A tryptophan, the only one in the binding site, sat on a helix beside a tyrosine, with a leucine a turn further along and an arginine-bearing loop nearby. This was the surface offered by our target, a DUF3606 domain-containing protein from Erwiniaceae, to a helical minibinder of 83 residues.

The target sequence: MKDPIQRRIPHDLTQVIINEHWQITYWTLTLQTTQERLNRAIREVGSNTELIRAWLKEHPPLITPKTMI

The starting binder: SNGEAPMSPKEERDEKATAAFAIEDHLKELKKKGITTKKGLTAGMNKIVAYATADMSPKQKRIVKEAKDDEIELMLAEIAAES

All structures and effects on binding came from a structure prediction model, not from the bench. Each variant was compared with its parent, the best design up to that point.

## Variant 1: V49E

V49E, in the binder's second helix, underperformed in silico. The valine had only grazed target L29, and the glutamate could not be placed reliably. A charge may have been unwelcome beside that leucine, but we had no dependable contacts to check.

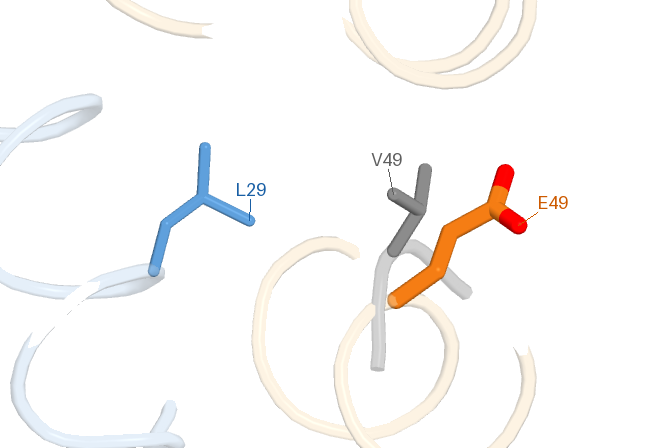
V49E beside target L29, with the old side chain gray, the new one orange and the target's residues blue. Here and below, any dashes link polar atoms that lie close in one sampled model; some don't hold up in repeat predictions, and the text doesn't count them.

## Variant 2: T18A

T18A, in the first helix, was predicted to stabilize the complex greatly and became the parent. Threonine had hydrogen-bonded to the backbone of target R8 and rested against target Y26. Alanine instead met the tryptophan, target W22, as did binder D14. The smaller side chain probably let the helix settle closer, repaying the lost bond.

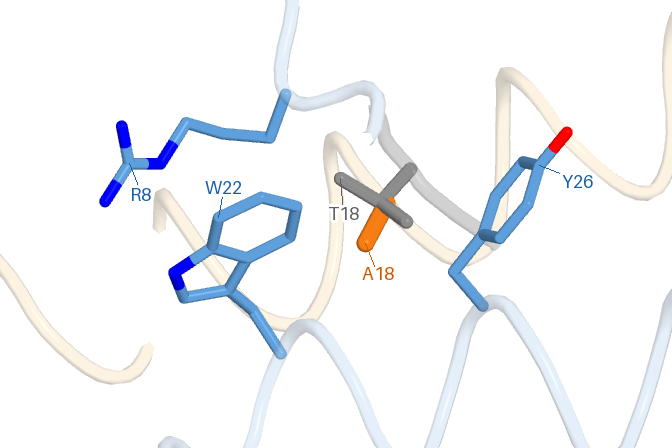
T18A with target R8, W22 and Y26.

## Variant 3: A18V

With A18V, at the same position, the modelled interface deteriorated. Valine reached target R8, W22, T25 and Y26, but binder D14 and A17 lost their packing against W22 and R8, respectively. Like threonine, valine branches close to the backbone, and it may have propped the helix away.

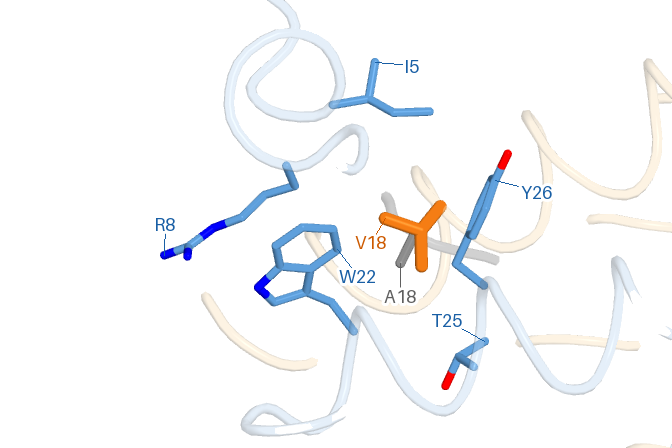
A18V among target R8, W22, T25 and Y26.

## Variant 4: D14W

D14W, a turn earlier, was computed to be roughly neutral and was not kept. Aspartate had formed a salt bridge with target R8 and touched target W22, while tryptophan retained only the latter contact. Aromatic packing may have offset the lost charge pair.

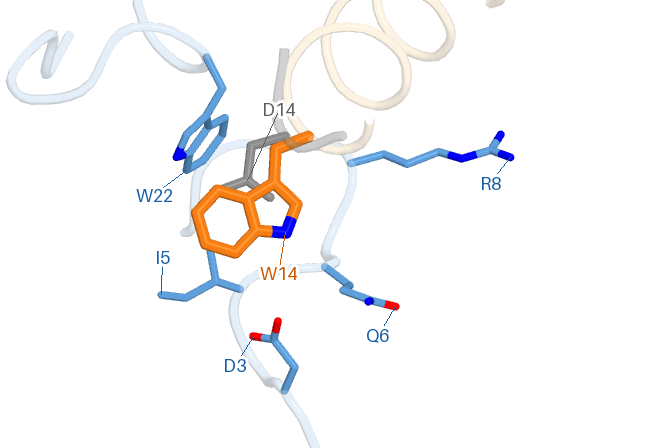
D14W near target R8 and W22.

## Variant 5: A52Y

A52Y, in the second helix, was predicted to destabilize the complex severely. Alanine had nestled against target T28 and L29. Tyrosine lay against target L29, Q32 and T33 and bonded to the Q32 backbone, but binder I48 and Y51 lost their hold on Q32. The ring seemed to displace its own neighbors.

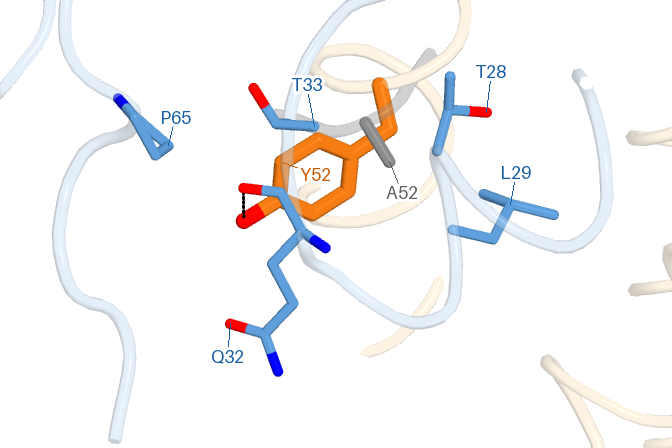
A52Y with target T28, L29, Q32 and T33.

## Variant 6: E15R

E15R, in the first helix, was computed to be unfavorable. Glutamate had touched and hydrogen-bonded to target T25, whereas arginine turned toward target H21 and W22, bonding to the histidine. Leaving T25, or bringing positive charge to a site that already held arginines, may have been the cost.

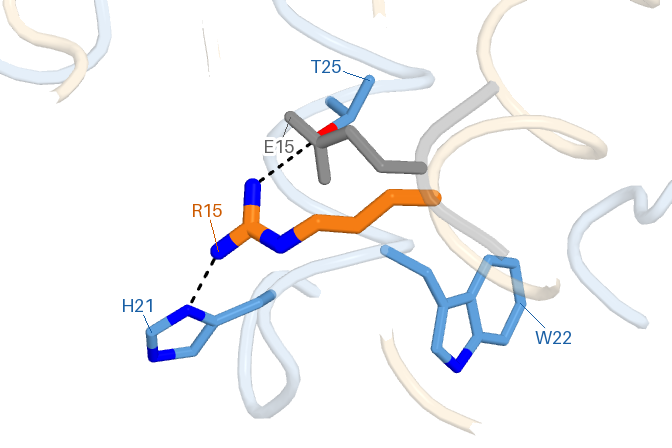
E15R beside target H21, W22 and T25.

## Variant 7: D55R

D55R, in the loop after the second helix, left the modelled interface about as good as before, so the parent stayed. Aspartate had brushed target T34, Q35 and E36, and arginine made a salt bridge with E36. Charge pairs exposed to water often earn little, which could explain the tie.

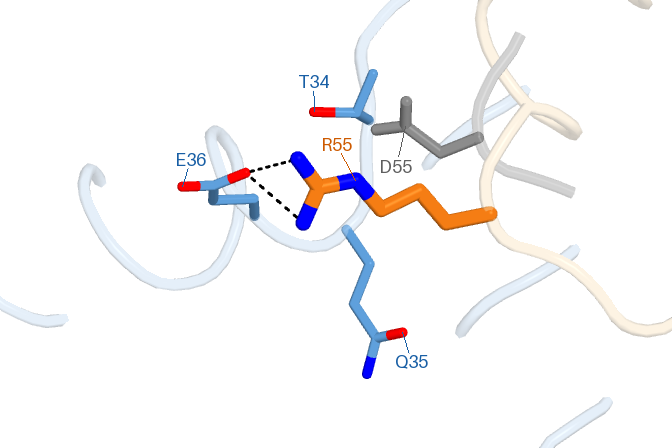
D55R with target T34, Q35 and E36.

## Variant 8: A22Y

A22Y, in the first helix, underperformed badly in silico. Alanine had fitted against target Y26 and L29. Tyrosine extended across target L29, T30 and Q32, and binder H26 lost both its hydrogen bond to the L29 backbone and its packing against Q32. The ring apparently intruded on the histidine's space.

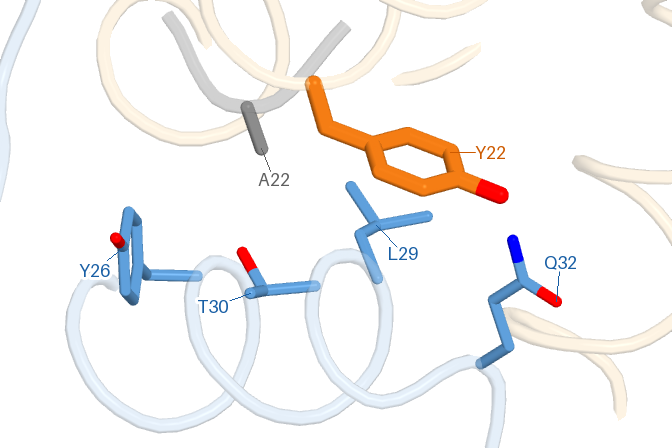
A22Y among target Y26, L29, T30 and Q32.

## Variant 9: A52F

A52F, back in the second helix, was computed to be highly unfavorable. Phenylalanine exchanged alanine's contacts with target T28 and L29 for Q32 and T33, and binder I48 and Y51 again parted from Q32. Since this ring lacked tyrosine's hydroxyl, bulk looked like the shared problem.

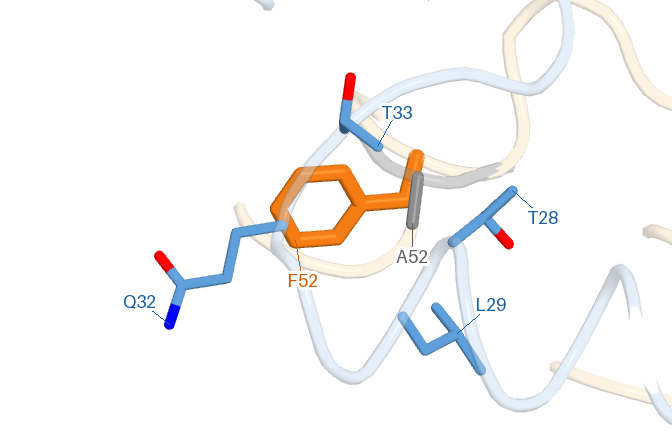
A52F near target T28, L29, Q32 and T33.

## Variant 10: A22M

With A22M, in the first helix, the modelled interface deteriorated sharply. Methionine kept alanine's contacts with target Y26 and L29 and added T30, but binder V64, in the third helix, lost touch with L29. Even a flexible chain appeared too large here.

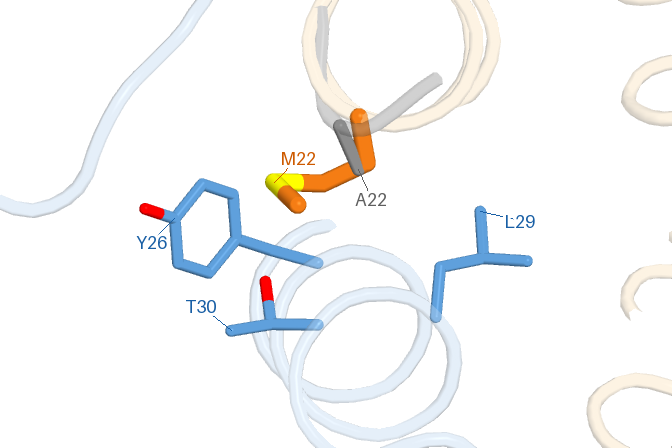
A22M with target Y26, L29 and T30.

## Variant 11: E15M

E15M, in the first helix, outperformed the parent in silico and was carried forward. Methionine gave up glutamate's hydrogen bond but still lay against target T25. Elsewhere, binder M7 met target H21, and binder A18 met target Y26. Taken with the arginine result, this suggested that the patch preferred an uncharged, greasy partner.

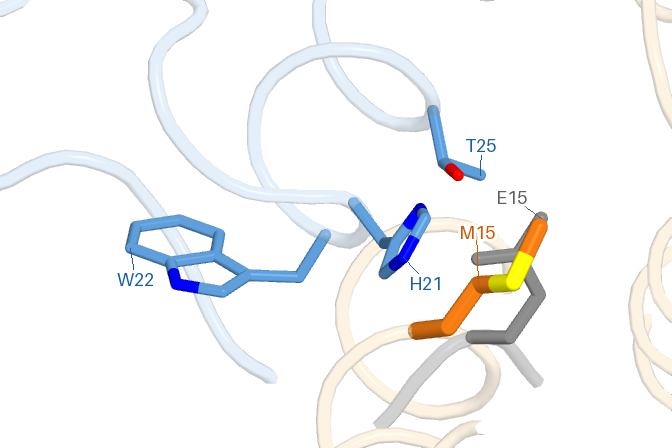
E15M beside target H21, W22 and T25.

## Variant 12: Y51T

Y51T, in the second helix, was predicted to stabilize the complex and joined the parent. Tyrosine had spread over target Q32, T33, T34, P61 and P65. Threonine touched only T33, but the backbone of binder A52 gained a hydrogen bond to target T28. Removing the ring plausibly allowed a closer approach.

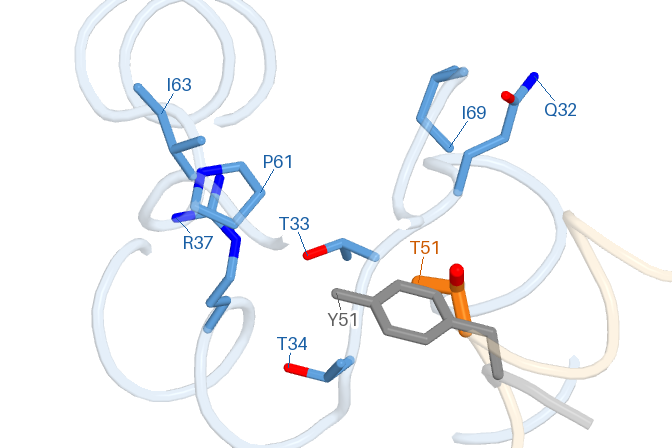
Y51T with target Q32, T33, T34 and P61.

## Variant 13: T51N

T51N, at that same position, was predicted to destabilize the complex strongly. Asparagine preserved threonine's contact with target T33 and even added a hydrogen bond to the backbone of target Q32. The contacts did not explain the drop.

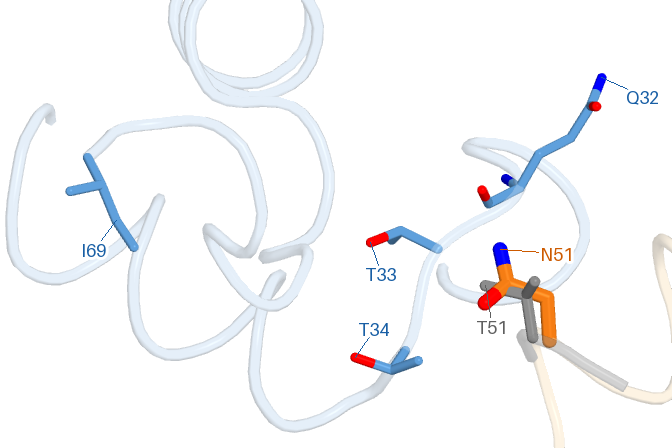
T51N near target Q32, T33 and T34.

## Variant 14: A52M

A52M, one residue along, underperformed by a wide margin in silico. Alanine had sat against target T28 and L29, with its backbone bonded to T28, while methionine yielded no trustworthy arrangement. Crowding was a reasonable guess, given the two aromatic mutations here.

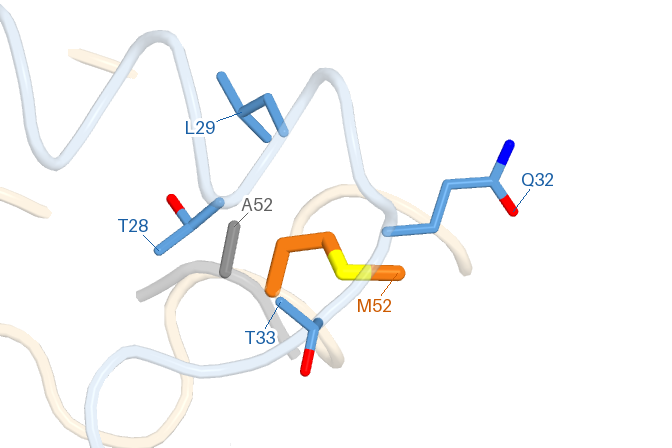
A52M with target T28, L29, Q32 and T33.

## Variant 15: F21W

F21W, in the first helix, ran about level with the parent in silico and was set aside. Phenylalanine had leaned on target I9 and Y26, and tryptophan kept only I9. Reaching Y26 from this position seemed dispensable.

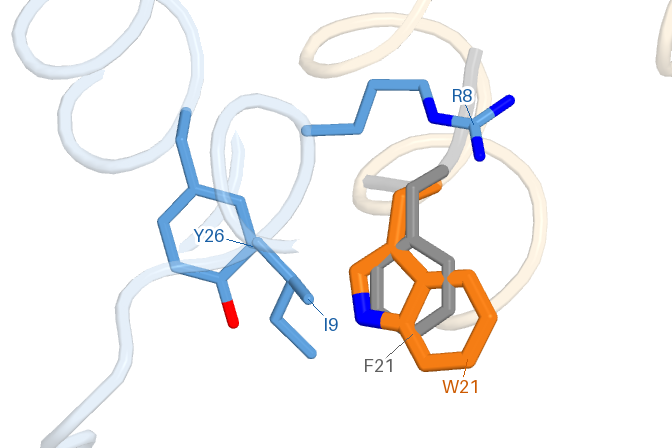
F21W beside target R8, I9 and Y26.

## Variant 16: F21V

With F21V, the modelled interface improved, and the mutation was kept. Valine also gave up target Y26 and held I9, but it added target R7, while binder A17 reached target Q6. A compact side chain may have accommodated this target loop better than either ring.

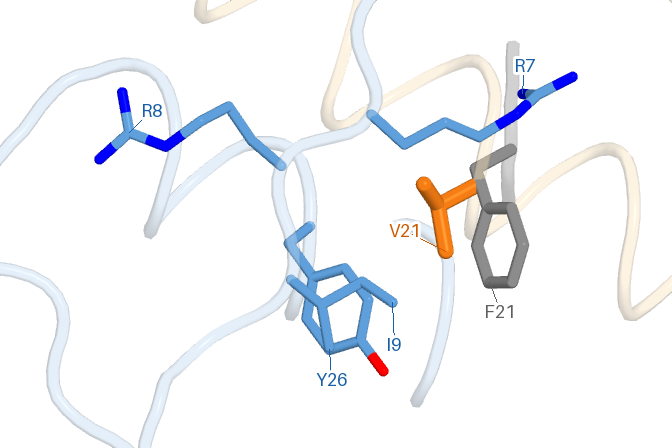
F21V with target R7, R8, I9 and Y26.

## What the predictions favored

The best design combined T18A, E15M, Y51T and F21V. It far outperformed the start in silico, and its interface was predicted with confidence.

Its sequence: SNGEAPMSPKEERDMKAAAAVAIEDHLKELKKKGITTKKGLTAGMNKIVATATADMSPKQKRIVKEAKDDEIELMLAEIAAES

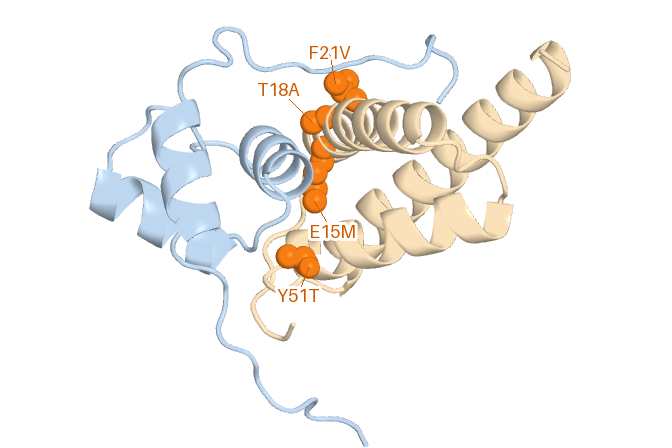
The whole final complex, with the target pale blue, the binder pale orange and the side chains from E15M, T18A, F21V and Y51T as orange spheres.

So what did this target want from a binder? Above all, the predictions favored small side chains facing its helix: alanine at binder position 18 against target W22 and Y26, at 22 against target L29, and at 52 against target T28 and L29. Around that core, they favored methionine at binder position 15 against target H21 and T25, valine at 21 against target R7 and I9, and threonine at 51 against target T33.

Polar contacts completed the modelled interface. Binder H26 and D55 bonded to the target's backbone, binder D14 paired with target R8, and binder E24 and E71 paired with target R7. Of these, only D14 and D55 were mutated, and each tolerated its replacement.

The predictions argued against anything larger than alanine at binder positions 18, 22 and 52, against charge at 15, glutamate at 49 and asparagine at 51. On this surface, they tended to favor a side chain that left its neighbors room to pack over one that reached for extra contacts of its own.